The target was an rRNA adenine N(6)-methyltransferase, with the sequence: MCFMVQREVADRLTAECGTRKYGRLTVNVAMTMQVEAVFDVPPTAFSPPPEVQSSMIYMQPKQLEEPDTVTAFAFSELVRLAFGNRRKTLKNSLAGLIDETNFLETGIDANLRAQNLSPENYMRLAHNSVLHNPRAREIFSNIR

The starting design was a 64-residue minibinder: SDEEEELDEEIVELMKKLLRKFQRELKKEEEEGGGDDSAKSRKYNKAVMLYLKLLIKELEAAAQ

Computed backbone of the complex, before any changes:
Amino acid sequence: MCFMVQREVADRLTAECGTRKYGRLTVNVAMTMQVEAVFDVPPTAFSPPPEVQSSMIYMQPKQLEEPDTVTAFAFSELVRLAFGNRRKTLKNSLAGLIDETNFLETGIDANLRAQNLSPENYMRLAHNSVLHNPRAREIFSNIR
Amino acid sequence: SDEEEELDEEIVELMKKLLRKFQRELKKEEEEGGGDDSAKSRKYNKAVMLYLKLLIKELEAAAQ
């Protein structure tokens, strides 16, 4: 599927790990779909021309395993907490939900910051937390 | 602000519009390609639809 969007939206959807525009939206979208910027569209291609540059993007849904709803909520919550303060390390931002054992089992560096962790590794943390913490289901089910 | 991920309200609204449009297109493709008897062979993935629902809900809460 192709969509015309503001350049800023396209940049956030396609941002590389470790860059300023890599954020909560980037991670959540990358988990569910493939997004590619196809080409930029100059404002002069429209009448009336918009104030900002546009981009044509291609979006396709990924093939994912049927979700464990607890793991899906865990993923969403971990991403939200991590990006809530990008200056914190994952160890500090995810404290209370993710502990040293979880980081060790996944091989993920707890001193990374939110923008330095790939979408796949956010899912690995979420899955591990649900498997090895019996209380994880209670914590993530309290989304009320 | 550069220190925390705080999305411009305009960008949040544009993103919600895009995600809902994408969600609608996925549902249309399933209906057109499969007909009524193809519920088990849906073209869109249930996992994708769940994660999209959660993301849209989170963006709505942020925008109040």

The site spanned the target's strands, helices and loops. The binder's first helix ran from target R24 and R87, past V9, L13 and L25, to a nonpolar patch of M1, F3, M33, M59 and P61. Its second helix lay along target L64, T32, A72 and F73, reaching R24 and R80. All structures and binding outcomes here came from prediction, and none was measured. Each variant was compared with its parent, the best design up to that point.

The first variant, A47R, replaced a second-helix alanine that rested against target loop residues L64 and P67. It ranked lower. The arginine formed a salt bridge with target E66 and a hydrogen bond to the P67 backbone, but binder L50 and Y51 lost packing contacts. The long side chain probably disturbed its neighbors' fit.

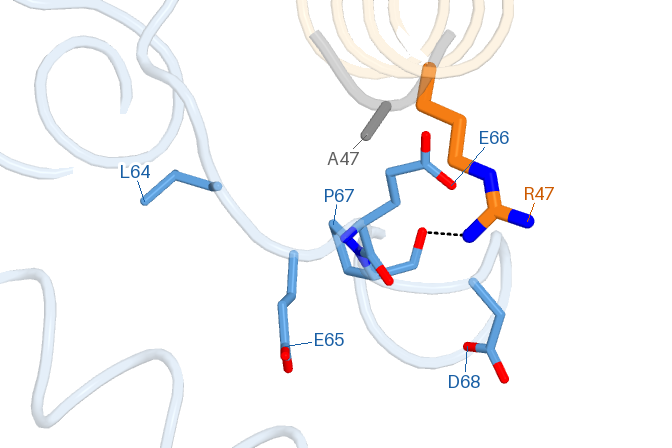
A47R beside the target's L64–D68 loop, with the old side chain gray, the new one orange and target residues blue. These views use one predicted model apiece and draw its polar contacts as dashes; the text counts only contacts that most of the models share.

L7I/A47K changed the same alanine and a first-helix leucine that lay against target R12 and L25. The pair was expected to reduce affinity. I7 only grazed target R12, and K47 hardly reached E66 and P67. Either loss of packing could have been responsible.

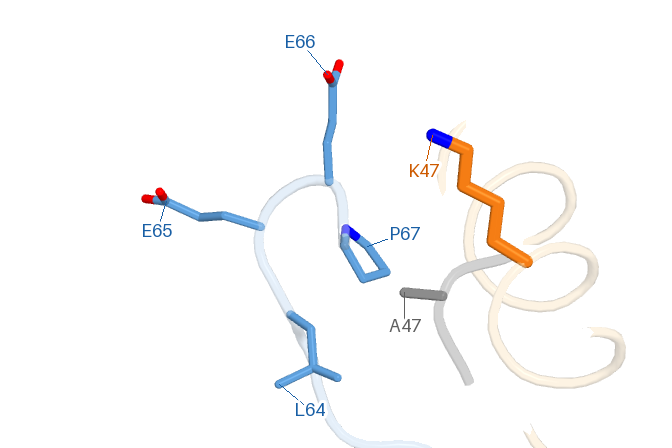
A47K with target L64, E65, E66 and P67.

E3D shortened a glutamate near the binder's N terminus that formed a salt bridge with target R87. Predicted affinity was essentially unchanged. The aspartate merely brushed target G84, suggesting that this peripheral bridge had contributed little.

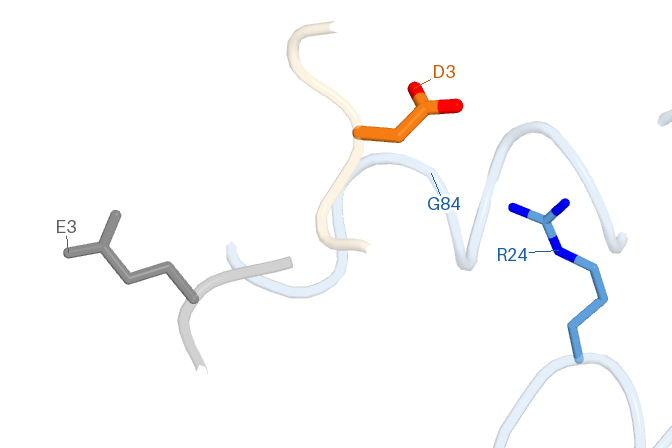
E3D with target R24 and G84, the old binder laid onto the new pose.

E4D/L14H/L52F/L54I altered both helices. Binder E4 had skimmed target G84 and R86, L14 had touched Q6 and V9, L52 had met M33, and L54 had lain on A72, F73 and S76. The combination was computed to be unfavorable. No reliable binding pose emerged, so contacts could not identify the cause.

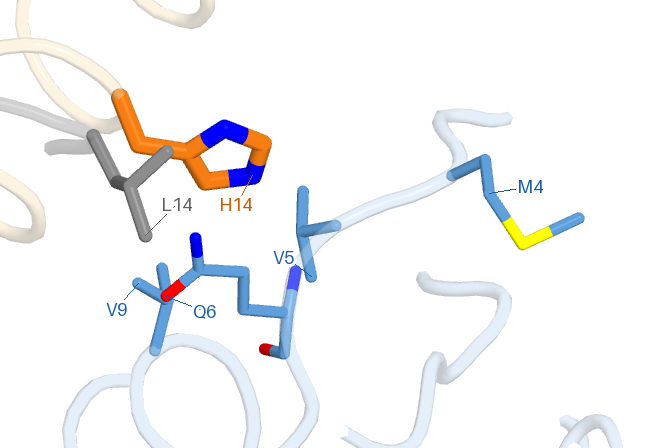
L14H with target M4, V5, Q6 and V9.

L54I/A63Q revisited the leucine on target A72, F73 and S76, and replaced a binder alanine that had no lasting contact. This variant ranked higher and became the parent. I54 kept target A72 and F73, while binder Q63 stayed clear of the interface. The branched isoleucine may have suited that nonpolar surface, although the contacts showed no obvious gain and the changes were not separated.

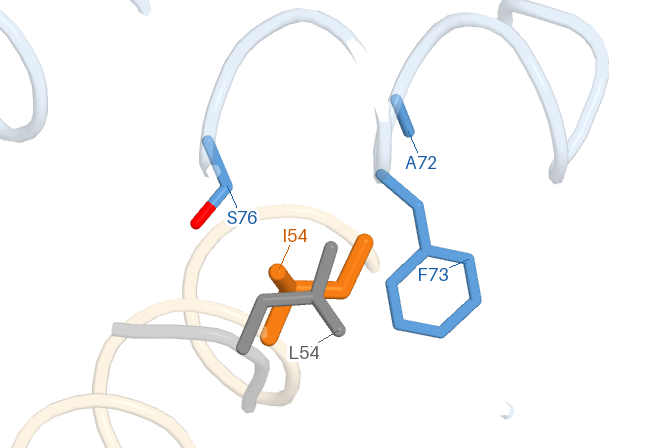
L54I with target A72, F73 and S76.

Next came E10Q/Y44E/Y51L/L59Y. Binder E10 had grazed target Q6, Y44 had lain on Q63 and L64, and L59 had touched L25. Binder Y51 had reached across target T32, L64, P67, A72, F75 and M123. Together the changes were expected to enhance affinity, and all were carried forward.

The binder settled into a shifted pose. Q10 hydrogen-bonded to target Q6 and touched V9, E44 retained Q63, and Y59 covered R24 and L25. L51 sat among target M31, T32, A72 and M123. A smaller nonpolar residue there may have let the helices reseat, but no single change could be credited.

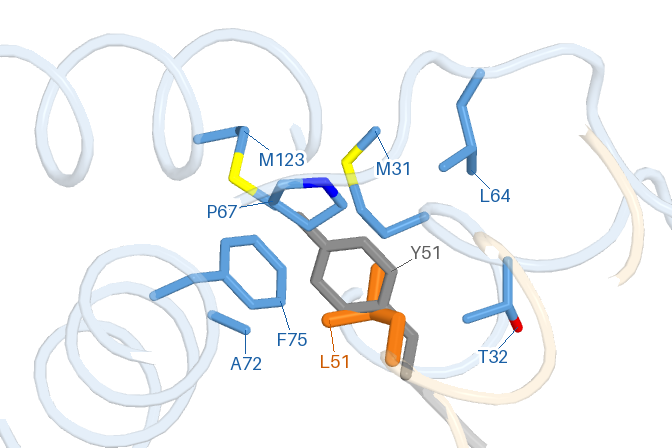
Y51L with target M31, T32, L64, P67, A72, F75 and M123.

E58S replaced a second-helix glutamate that lay on target F73 and S76, close to the like-charged E77. It ranked level with the parent and was not kept. The serine hydrogen-bonded to target R24 and S76, while binder Y59 lost contact with R24. The gains and the lost packing may have canceled.

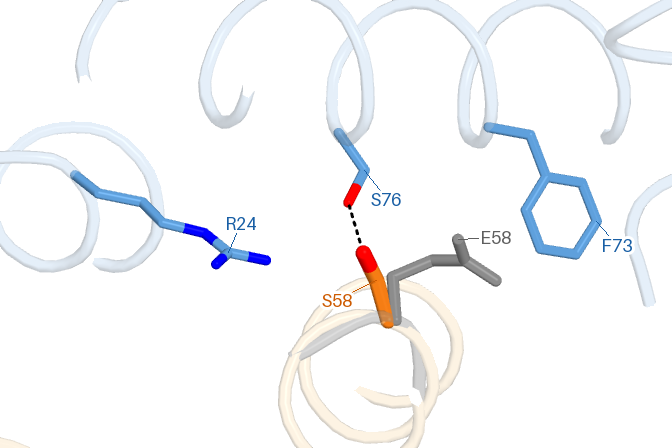
E58S with target R24, F73 and S76.

In D8E/L51I, the original aspartate had touched target L25, and the leucine had sat among M31, T32, A72 and M123. The result was computed to be unfavorable. Binder E8 still met target L25, but I51 contacted T32 and P67, leaving M31, A72 and M123. Branching next to the backbone may have fitted this recess poorly, though the change was not tested alone.

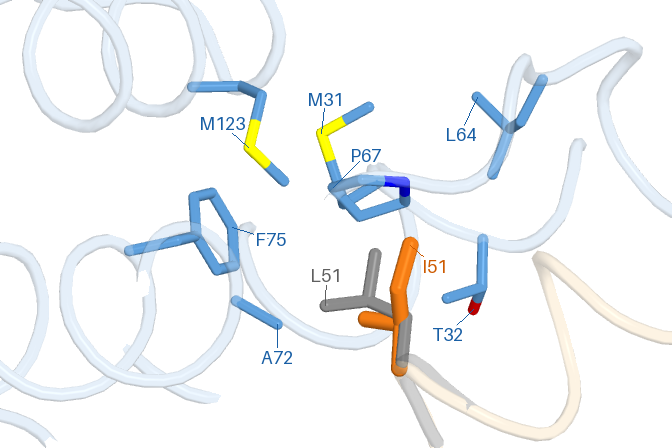
L51I with target M31, T32, L64, P67, A72, F75 and M123.

I11L/K21W/N45L/A47N changed an isoleucine set against target R12, L13 and L25, a lysine on M1, an asparagine just reaching P61, and the alanine now beside L64 and E66. It ranked far lower. The binder could not be placed with confidence, and the loss could not be traced to any one change.

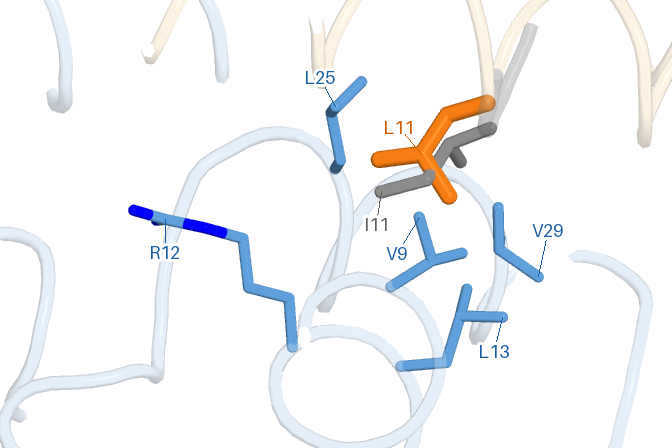
I11L with target V9, R12, L13, L25 and V29.

F22Q/L52R put polar side chains in place of a phenylalanine on target M1, M33 and P61 and a leucine on T32. The pair was expected to reduce affinity sharply. Q22 retained only target M1, R52 found no stable partner, and the pose moved, taking binder L14 off target F3 and M59. Loss of nonpolar cover over this patch was the likely cause.

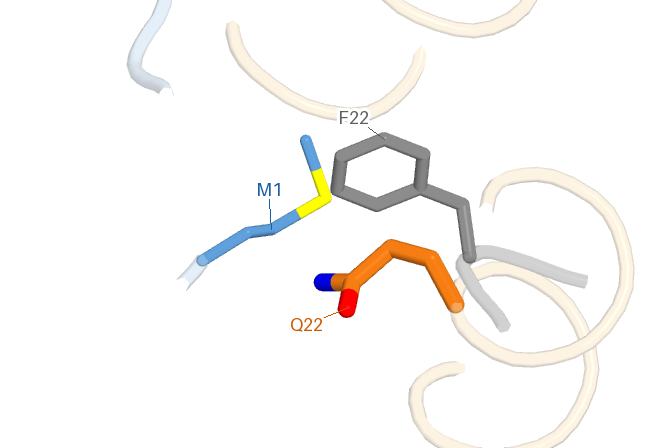
F22Q with target M1, the old binder laid onto the new pose.

I54G/K57N removed the side chain lying on target T69, A72 and F73 and replaced a lysine with no persistent contact. This was computed to be strongly unfavorable. Neither new residue engaged the target, and binder L51 lost target M31, although binder E58 gained a salt bridge with R80. Glycine probably left the nonpolar surface uncovered, and both replacements may have weakened the helix.

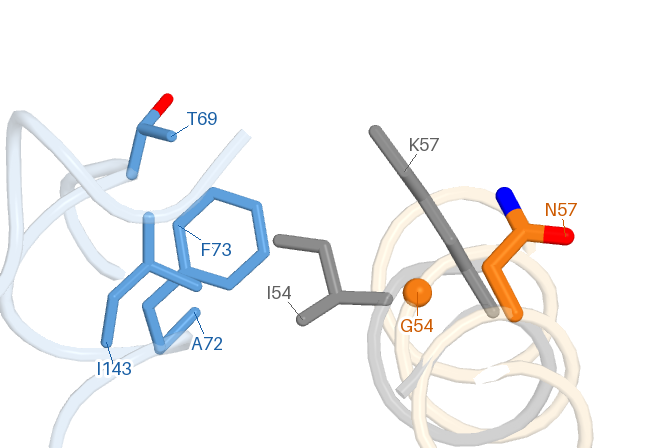
I54G/K57N with target T69, A72, F73 and I143.

L14F enlarged a first-helix leucine that, in the shifted pose, rested on target strand residues F3 and M59. The variant ranked far below the parent and yielded no dependable pose. The rigid ring may have been too bulky for the space, which would also fit the earlier result for the variant containing L14H.

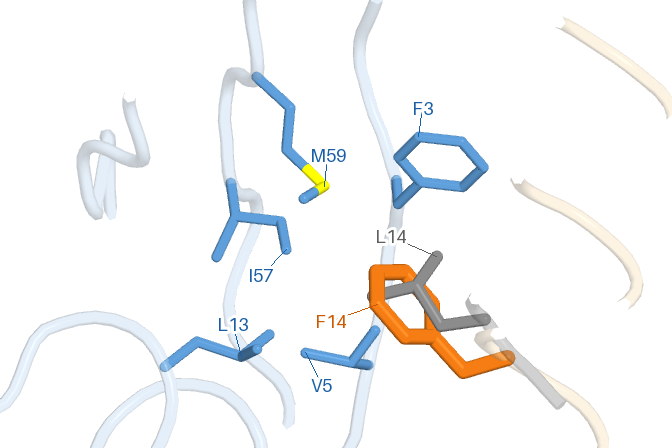
L14F with target F3, V5, L13, I57 and M59.

K21I exchanged the lysine on target M1 for a branched hydrocarbon. The change was computed to be neutral and was not adopted. The isoleucine touched both M1 and F3 of the target, but extra packing at the rim of the patch apparently mattered little.

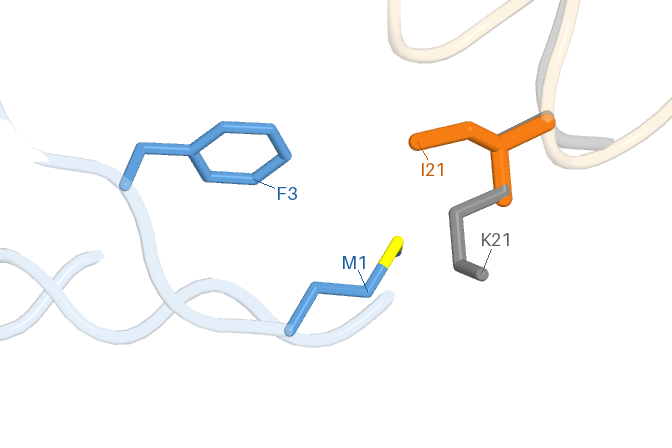
K21I with target M1 and F3.

A62D placed an acid near the end of the second helix, where alanine had only just reached target R24 and R80. It was expected to enhance affinity and became the new parent. The aspartate formed salt bridges with both arginines and packed against R80. Because this change stood alone, the gain could be assigned to it, most likely through charge pairing.

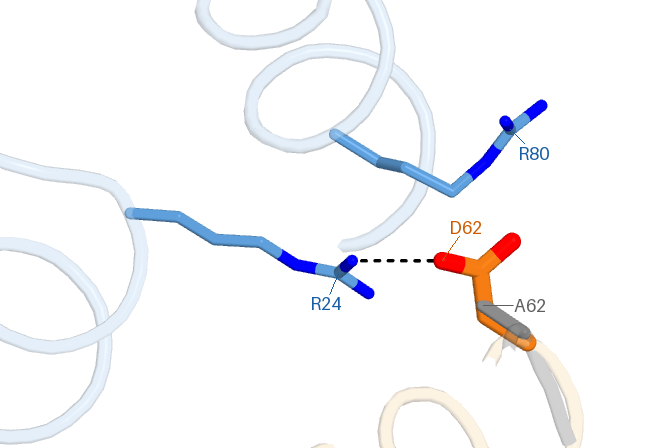
A62D with target R24 and R80.

K46R replaced a second-helix lysine that made no sustained contact with the target. The ranking hardly moved, and the lysine stayed. The arginine came only fleetingly near target E66, probably too loosely to form a useful ion pair.

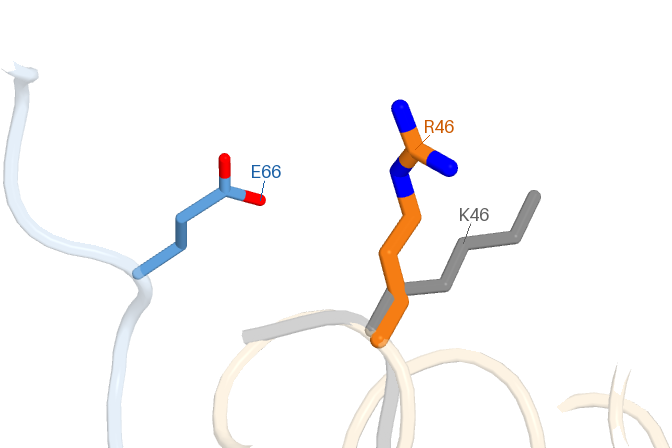
K46R with target E66.

In E4Q/A47F/L51V/D62G, binder E4 had grazed target R12, A47 had touched L64 and E66, L51 had lain on M31 and T32, and D62 had bridged R24 and R80. The set was expected to reduce affinity greatly. Q4 hydrogen-bonded to target R12, F47 spread across T32, L64, P67, D68 and A72, and V51 kept M31 and T32. G62 made no lasting contact, however, and binder V48 lost target P61. The missing salt bridges probably contributed, perhaps along with crowding by the phenylalanine.

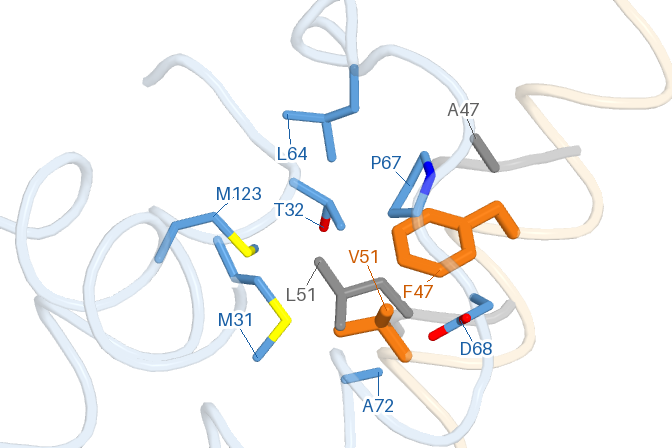
A47F/L51V with target M31, T32, L64, P67, D68, A72 and M123.

Q10M/E58Q changed a glutamine against target Q6 and V9 and the glutamate against F73 and S76. Expected affinity stayed about the same, so the parent was retained. M10 kept the same partners, and Q58 hydrogen-bonded to target S76 and E77. As with serine, new hydrogen bonds from position 58 brought no evident advantage, perhaps because they only replaced bonds to water.

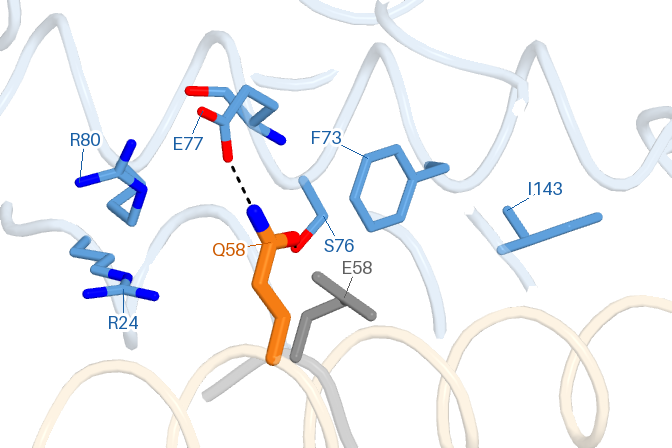
E58Q with target R24, F73, S76, E77, R80 and I143.

K21N put a short, uncharged amide in place of the lysine on target M1. It ranked alongside the parent and was not taken up. The asparagine still touched target M1, and together with K21I this suggested that the position needed neither charge nor length.

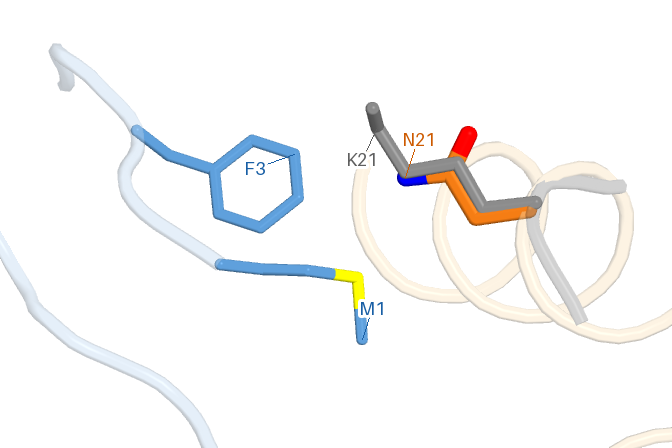
K21N with target M1 and F3.

The best design overall was the A62D variant, carrying E10Q/Y44E/Y51L/L54I/L59Y/A62D/A63Q relative to the start. It ranked far higher than the starting design, and its interface was predicted with confidence. Its sequence was: SDEEEELDEQIVELMKKLLRKFQRELKKEEEEGGGDDSAKSRKENKAVMLLLKILIKEYEADQQ

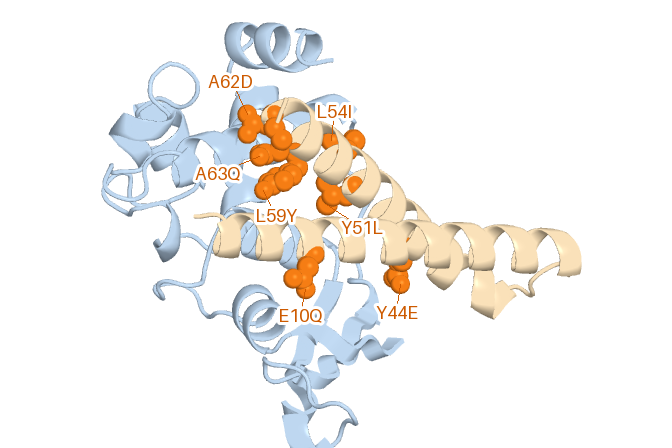
The final complex, with the target pale blue, the binder pale orange and side chains that differ from the start shown as orange spheres.

Against this target, the predictions favored two helices with closely fitted nonpolar faces. On the first, binder I11 lay against target L13 and L25, while L14, L18 and F22 covered the patch of M1, F3, M33, M59 and P61. On the second, binder V48, L51 and L52 gathered around target T32, I54 covered A72 and F73, and Y59 lay over R24 and L25. The preferred side chains were leucine at binder positions 14 and 51, a small alanine at 47, a medium-sized aliphatic residue at 54, and aspartate at 62 to pair with target R24 and R80. Binder positions 3, 10, 21, 46 and 58 tolerated change, and extra contacts there did not raise predicted affinity.

The predictions argued against an aromatic ring at binder position 14 or arginine at 47. On the weaker evidence of combined changes, they also disfavored other larger residues at 47, polar residues at 22 and 52, isoleucine or valine at 51, and glycine at 54 or 62. Added charge was favored where it met the target's pair of arginines and left the neighboring nonpolar packing intact.